The target was a GATA-type domain-containing protein.

Its sequence: MAKSYYVGMELEAPCGRCKGETRHRIHTITDGTPERLICNSCGSVHKFRPERPAKPEAAPRAPRMATQAAPKPTASPSRFQELMIAEQAGAKAQPYSAAQRWDEGMWMDHPSFGLGRVQRRASRKVEVLFREGLKTLISA

The starting minibinder: SFLRFLRRIPAKDPEVAMSVIFSRFNEYMEYLRREEGRRITREEVEEVIRLAKRYLRRRFPGVPERILRLLEELMRESWLNQ

Predicted starting complex, target first:
């Protein structure tokens, strides 16, 4: 029986926000099939397309070691990428609203900027770390 | 220079547009400090506020006044606290 997906596993998939194929990390799995992926480049969360990987070739003999392509080396992940992965940003992110209170450590999904992590708050504004950098946004 | 705050705001509703405008305004204040060695002036802040409100009214004809007022308040607050 082939199955081999696990939470945190990296794979390449199309990212609509990045307009191309990027490395993704599997965020959720249902019945052995990935359901949601997080893009390692922009932090977007989107559904896995249920497409079989290249054939599970004949393995009528003893199961082989996993033969996934070599893991993509992460030579120098950005601070944003490290936090996004470590804190499971896709599962925690809430839609951005200026009417919502945002506090340090929360994740948002901003319609224009994508996933962002609140780094600090000052009165009615927050500094939010996005893939493209730190931005100041309105908070309740 | 002020008009660049309003170029291509990828937003479908006035609240998101407000958040992008506010973000760009803070970036502009930082640009002036870092690259021109100065702070934004009161006249400039009032001009940016006027242009931003005009933009939101034209693009989102029904924009709630509370959104315009909030943006205005926050831009002035950011200017005073820079």
């Amino acid at each position: 029986m082939a199955k081999s997906y696990y939470v945190g596993m990296e794979l390449e998939a199309p990212c609509g926000r990045c307009k191309g194929e990027t490395r993704h990390r599997i965020h959720t799995i249902t019945d052995g099939t990935p359901e949601r992926l997080i893009c390692n480049s922009c932090g977007s969360v989107h559904k896995f397309r249920p497409e079989r990987p290249a054939k599970p070739e004949a393995a009528p003999r003893a199961p082989r070691m996993a033969t996934q392509a070599a893991p993509k080396p992460t030579a120098s992940p950005s601070r944003f990428q490290e936090l996004m992965i470590a804190e499971q940003a896709g599962a925690k992110a809430q839609p951005y609203s200026a009417a919502q209170r945002w506090d340090e450590g929360m994740w948002m999904d901003h319609p224009s900027f994508g996933l962002g992590r609140v780094q600090r708050r000052a009165s009615r504004k927050v500094e939010v770390l996005f893939r493209e950098g730190l931005k100041t946004l309105i908070s309740a | 220079s002020f008009l660049r705050f309003l170029r291509r705001i990828p937003a479908k509703d006035p609240e998101v547009a407000m958040s992008v405008i506010f973000s760009r305004f803070n970036e502009y204040m930082e640009y002036l400090r870092r690259e021109e060695g100065r702070r934004i002036t009161r006249e400039e802040v009032e001009e940016v506020i006027r242009l931003a409100k005009r933009y939101l009214r034209r693009r989102f004809p029904g924009v709630p006044e509370r959104i315009l007022r909030l943006l205005e308040e926050l831009m002035r607050e950011s200017w005073l606290n820079q």

Every structure and every effect on binding here came from computation, so take them as plausible estimates rather than measurements.

## Candidate 1: E77R

What E77R did to predicted binding was weaken it. In the starting design, our first template, Glu77 on the binder's fourth helix formed a salt bridge with the target's Arg124. Arginine found no steady partner, and the binder shifted on the target, plausibly because an attraction had become a repulsion between positive charges. The template kept its glutamate.

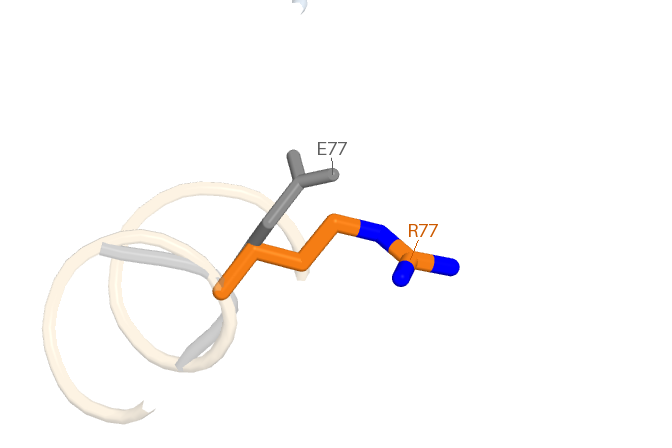
E77R is shown with the old side chain in gray and the new in orange; target residues, blue when drawn, are too distant to appear here. Only one of the repeated predictions is pictured each time, with dashes for its possible hydrogen bonds; only those that persist from model to model count as bonds in the text.

## Candidate 2: E77K

The binder bearing E77K was predicted to engage the target less tightly than the template did. Lysine also gave up the bridge to the target's Arg124 and made no lasting contact, and the binder again moved. Since differently shaped side chains fared alike, their shared positive charge was the likely trouble. The mutation was dropped.

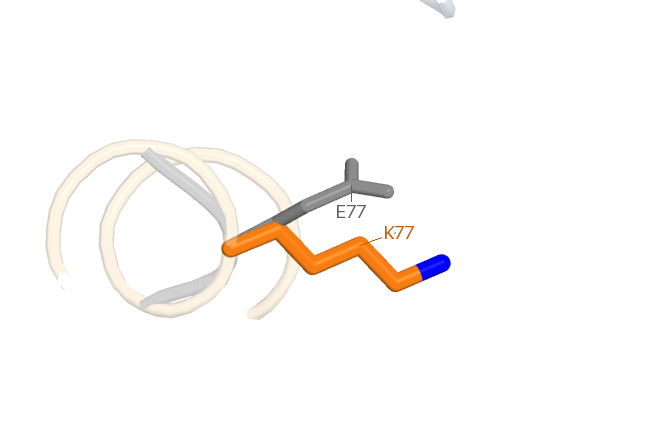
E77K is shown with the old binder laid onto the new pose and no target residue near enough to draw.

## Candidate 3: S19V

The S19V variant looked, in the prediction, like a far worse binder than the template. Ser19, on the binder's second helix, had rested against the target's Tyr96 and hydrogen-bonded to its His110. With valine, the binder could not be placed reliably at all. Valine lacks the hydroxyl and branches close to the backbone, so the lost bond, crowding, or both could have been responsible. Serine stayed.

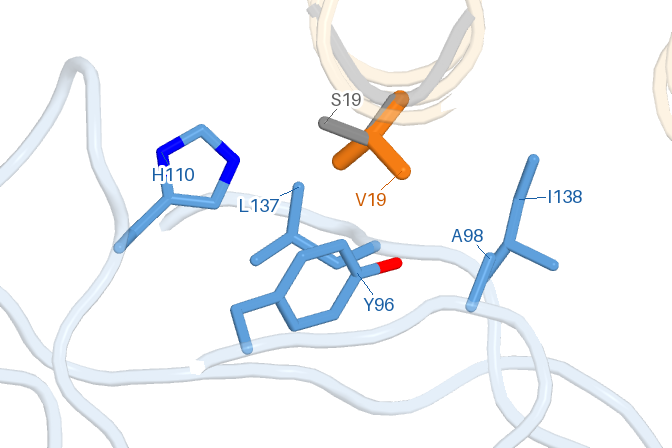
S19V is laid onto the earlier pose, beside target residues Tyr96, Ala98, His110, Leu137 and Ile138.

## Candidate 4: M18L

M18L sharply weakened predicted binding. Met18, on the second helix, lay against the target's Ile138. Leucine still reached that residue, but the binder settled in a different position. The surviving contact does not explain so large a loss; perhaps flexible, unbranched methionine fitted where forked leucine could not. The template retained methionine.

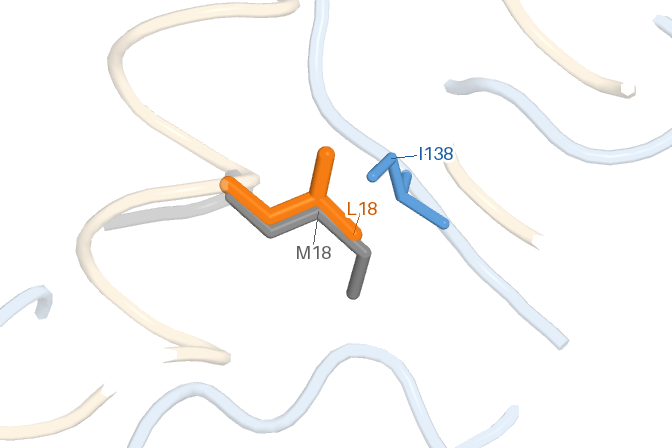
M18L appears next to the target's Ile138, with the old binder laid onto the new pose.

## Candidate 5: F22L

With F22L, the binder was expected to hold the target far less tightly than the template did. Phe22 projected from the second helix onto the target's strand residues Lys125, Thr136, Leu137 and Ile138. The leucine version yielded no trustworthy arrangement of the complex and was discarded. Leucine is hydrophobic too, but it probably could not cover the surface spanned by a broad, flat ring.

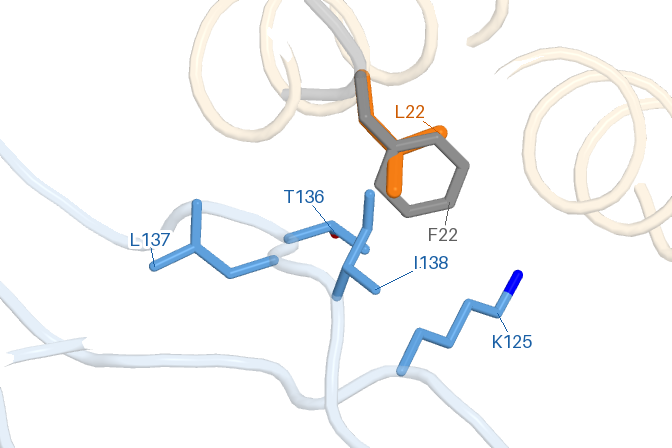
F22L is laid onto the earlier pose, with the target's Lys125, Thr136, Leu137 and Ile138.

## Candidate 6: S78H

As modelled, the S78H variant looked like a much poorer binder than the template. Ser78, on the fourth helix, hydrogen-bonded to the target's Lys125. Histidine kept such a bond and also pressed against the lysine, yet the binder moved, and its Glu15 lost its packing against the target's Ala98. The extra bulk may have been accommodated at the expense of the wider fit. Serine remained.

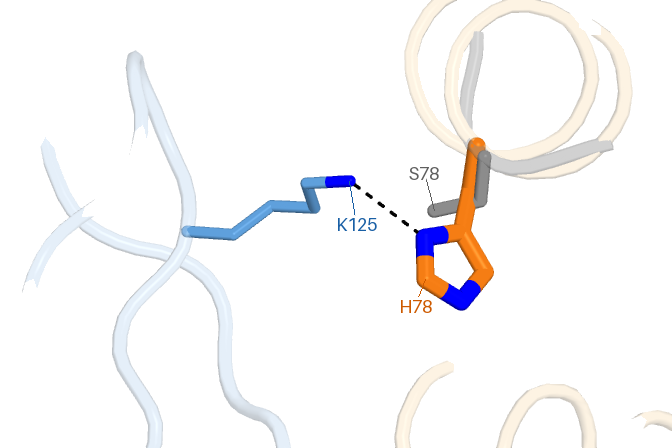
S78H is shown with the target's Lys125, the old binder superimposed on the new pose.

## Candidate 7: E15I

What E15I did to computed binding was weaken it greatly. Glu15, on the second helix, had hydrogen-bonded to Ser97 and leaned on Ala98, both in a target loop. Isoleucine only grazed Ala98, and the binder changed position. A hydrocarbon side chain cannot accept a hydrogen bond, which likely cost the binder its hold on this loop. The mutation was not kept.

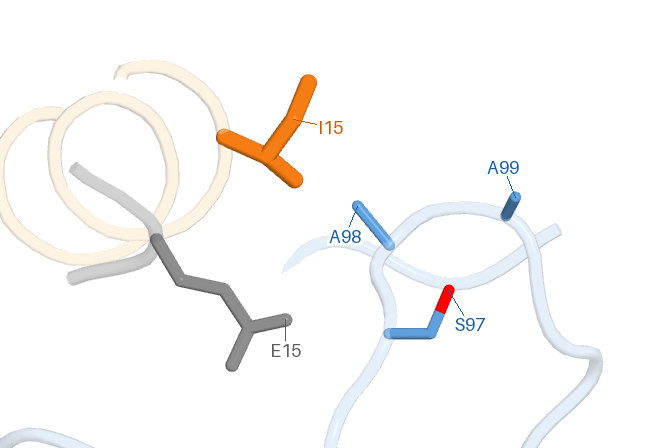
E15I is shown beside the target's Ser97, Ala98 and Ala99.

## Candidate 8: W79F

The binder bearing W79F was predicted to engage the target more tightly than the template did. Neither tryptophan nor phenylalanine at this fourth-helix position touched the target consistently, so direct contacts offer no explanation. The smaller ring might have sat better within the binder itself, though that is conjecture. This candidate became the template.

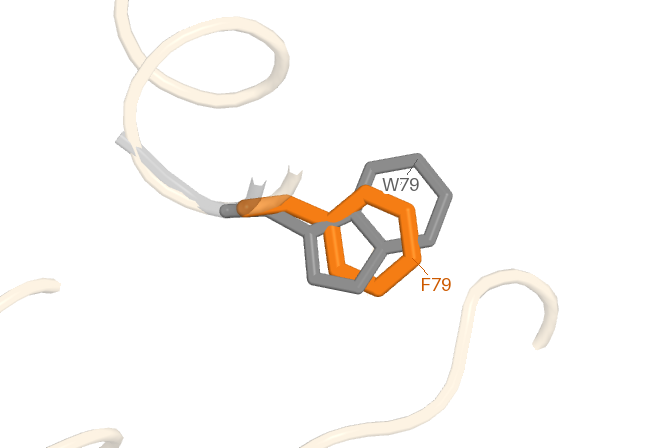
W79F is shown with the old binder laid onto the new pose and no target residue within drawing range.

## Candidate 9: E15R

The E15R variant looked like a worse binder than the new template, by prediction. In that template, Glu15 nestled against the target's Ser97 and Ala98, hydrogen-bonding to Ser97 and to the backbone of Ala98. Arginine sustained none of this, and the binder shifted. Its side chain donates hydrogen bonds, whereas this loop seemed to call for an acceptor. Glutamate stayed.

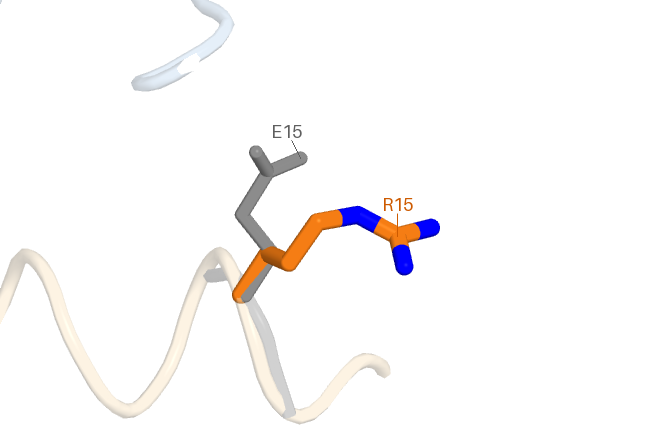
E15R is shown with the old binder overlaid on the new pose, too far from target residues for any to be drawn.

## Candidate 10: R66S

R66S left predicted binding about where it was. Arg66, on the fourth helix, had no persistent contact with the target, and neither did serine. Losing a long, charged side chain apparently mattered little at a position outside the interface. With nothing gained, the template was unchanged.

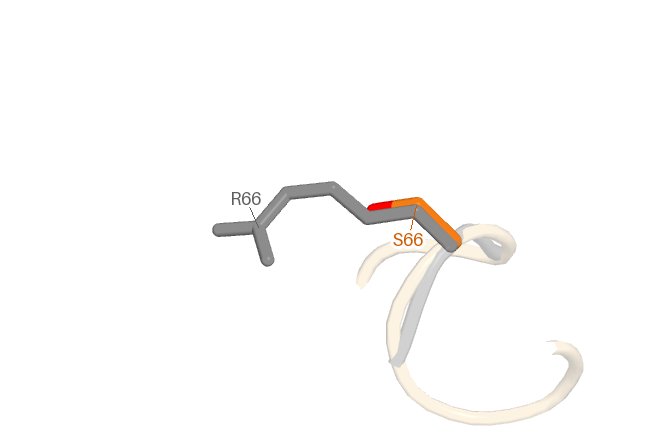
R66S appears with the old binder laid onto the new pose and no target residue close enough to include.

## Candidate 11: E73Q

Carrying E73Q, the modelled binder engaged the target less tightly than the template did. Glu73, a turn away from Glu77 on the fourth helix, made its own salt bridge with the target's Arg124. Glutamine merely brushed that arginine. Because glutamine has nearly the same shape without the charge, the result pointed to electrostatic attraction as the useful feature. Glu73 was retained.

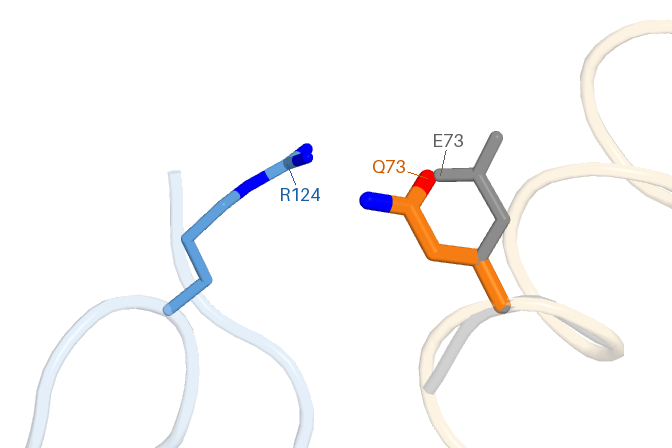
E73Q is shown by the target's Arg124, with the old binder laid onto the new pose.

## Candidate 12: E15K

The E15K variant came out of the calculation looking like a worse binder than the template. Lysine lost glutamate's hydrogen bonds and packing at the target's Ser97 and Ala98, with nothing stable in their place. Like arginine, it could not act as a side-chain acceptor, which supported the same reading of this loop. It was set aside.

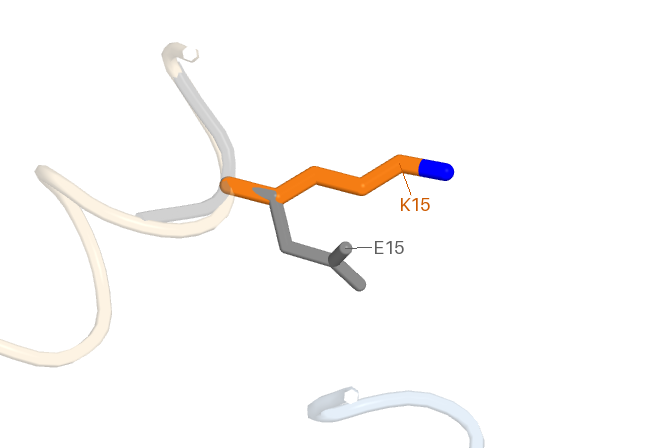
E15K is shown with the old binder superimposed on the new pose and no target residue near enough to appear.

## Candidate 13: A11S

The predicted effect of A11S was to weaken binding. Ala11, in a binder loop, made only glancing contact with the target's Ser112, and serine lost even that. The binder's Pro10 also lost its backbone hydrogen bond to Ser112, and its Glu15 lost the bond to the target's Ala98 backbone. Alanine may therefore have helped position its neighbors, and it stayed in the template.

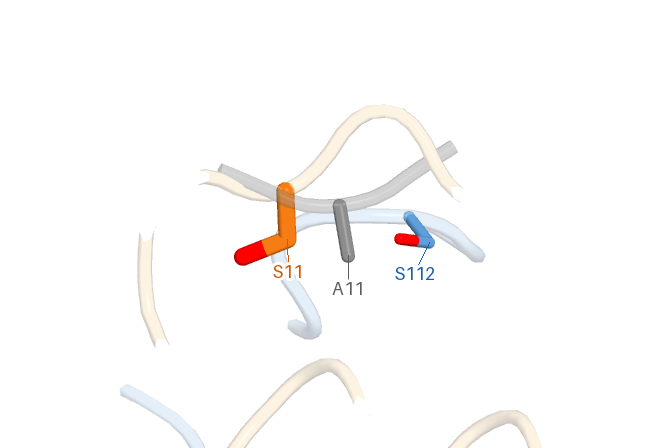
A11S is shown near the target's Ser112.

## Candidate 14: V16I

The binder bearing V16I was computed to grip the target more tightly than the template did. Val16, on the second helix, sat against Pro111 in a target loop, and isoleucine kept the same partner. Its additional carbon presumably filled the space beside the proline ring more completely. V16I joined W79F in the template.

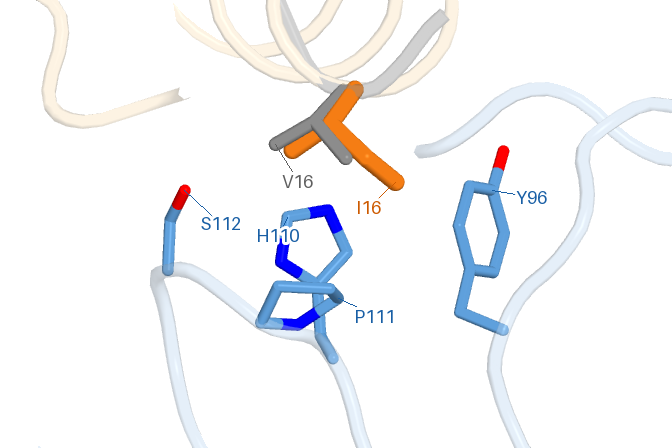
V16I is shown among the target's Tyr96, His110, Pro111 and Ser112.

## Candidate 15: N26H

The N26H variant looked, in the prediction, like a better binder than the template. Asn26, on the second helix, rested on the target's Thr136. Histidine preserved that contact and added a hydrogen bond to the target's Lys125, while the binder's Glu77 gained one to the target's Ser123. A ring that can both pack and hydrogen-bond seemed well suited to these polar strand residues. N26H was carried forward.

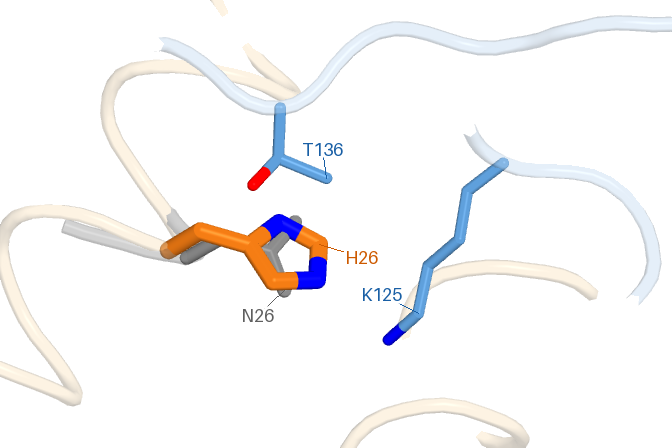
N26H is shown with the target's Lys125 and Thr136.

## Candidate 16: E77N

What E77N did to predicted binding was leave it roughly as it was. Asparagine gave up the hydrogen bond to the target's Ser123 and the salt bridge to its Arg124, and the binder's Glu73 lost its bridge too. The contacts do not explain why this cost so little. Avoiding positive charge here may have mattered more than keeping the bridge, although arginine and lysine were tested on an earlier template. Glu77 remained.

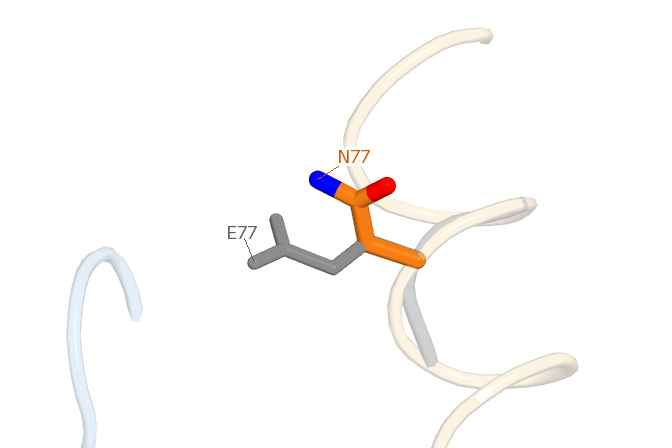
E77N is shown with the old binder laid onto the new pose and no target residue close enough to draw.

## Candidate 17: F22L

The binder bearing F22L, now made from the updated template, was predicted to engage the target far less tightly than that template did. Leucine kept the target's Ile138 but let go of Lys125, Thr136 and Leu137. Hydrogen bonds also vanished from the binder's Glu15, His26 and Glu77 to the target's Ala98 backbone, Lys125 and Ser123, respectively. The ring appeared to seat much of the interface, and it was kept.

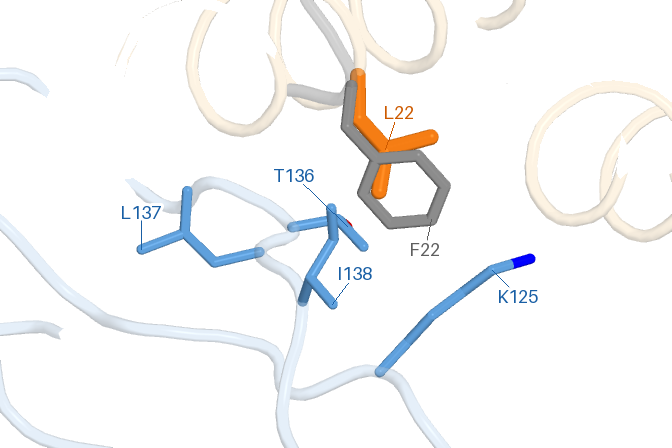
F22L is shown against the target's Lys125, Thr136, Leu137 and Ile138.

## Candidate 18: E15W

As computed, the E15W variant looked like a poorer binder than the template. For all its surface area, tryptophan only skimmed the target's Ala98, and glutamate's hydrogen bonds to that residue's backbone and to Ser97 were gone. Bulk seemed no substitute for a matching polar group, and the mutation was dropped.

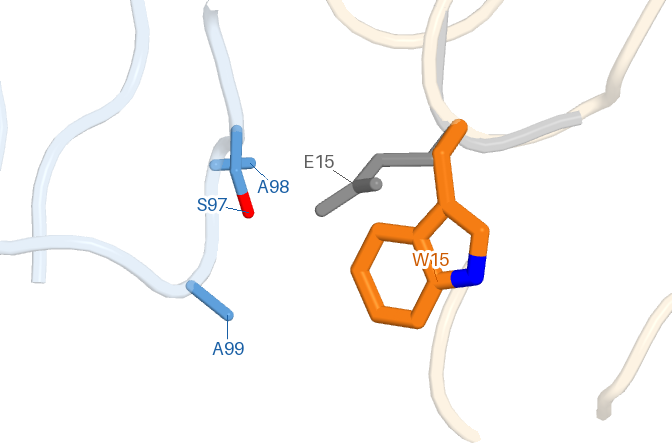
E15W is shown alongside the target's Ser97, Ala98 and Ala99.

## Candidate 19: L74S

L74S left expected binding essentially unchanged. Leu74, on the fourth helix, lay against the target's Arg124 and Ile138, while serine reached only Ile138. The binder's Glu73 lost its bridge to Arg124, and its His26 traded a hydrogen bond with the target's Lys125 for packing against it. Meanwhile the binder's Leu70 came into contact with Ile138, which may have offset the losses. The template kept Leu74.

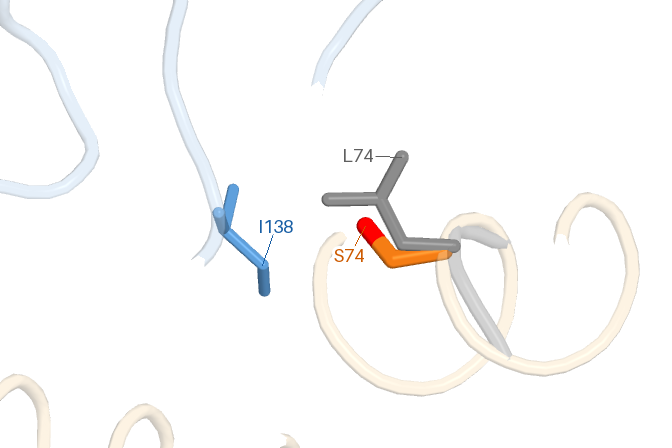
L74S appears beside the target's Ile138, with the old binder laid onto the new pose.

## The resulting design

The best design overall was candidate 15, carrying V16I/N26H/W79F. It was predicted to be a far better binder than the starting design, and its interface was modelled with confidence.

Its sequence: SFLRFLRRIPAKDPEIAMSVIFSRFHEYMEYLRREEGRRITREEVEEVIRLAKRYLRRRFPGVPERILRLLEELMRESFLNQ

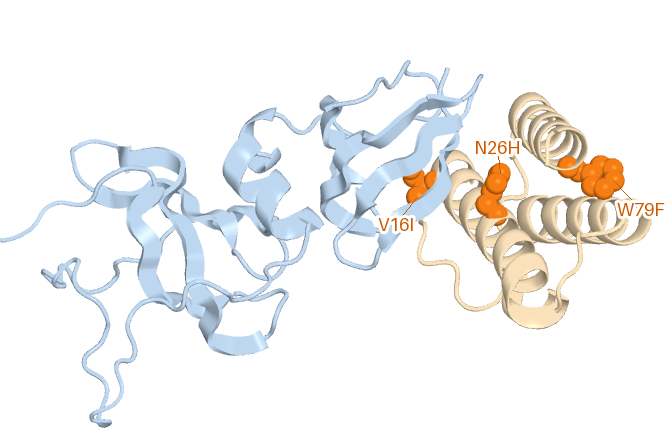
The whole final complex shows the target in pale blue and the binder in pale orange, with the V16I/N26H/W79F side chains as orange spheres.

So what did this target want? The predictions favored an interface built around the binder's second helix. Its center called for an aromatic ring at position 22, spread across the target's strands, and methionine at 18, against the target's Ile138. Position 19 favored a small hydrogen-bonding side chain by the target's His110, and position 15 favored glutamate, facing the target's Ser97 and Ala98. Isoleucine at 16 and histidine at 26 each improved on a smaller residue while keeping its partner. The binder's Val20 and Ser23 also met the target's Phe113, and its Glu27 paired with the target's Lys135, but those positions went untested.

On the fourth helix, the predictions favored serine at 78, phenylalanine at 79 for reasons the contacts left open, and negative charge at 73, near the target's Arg124. The salt bridges there were not indispensable, since asparagine at 77 and serine at 74 each disrupted them at little predicted cost.

The things to avoid, by these predictions, were positive charge at binder position 77, positive or hydrophobic replacements at 15, and added bulk at 19 or 78. Even mild-looking swaps deserved caution: serine at 11 weakened modelled binding, and leucine at 18 or 22 weakened it greatly.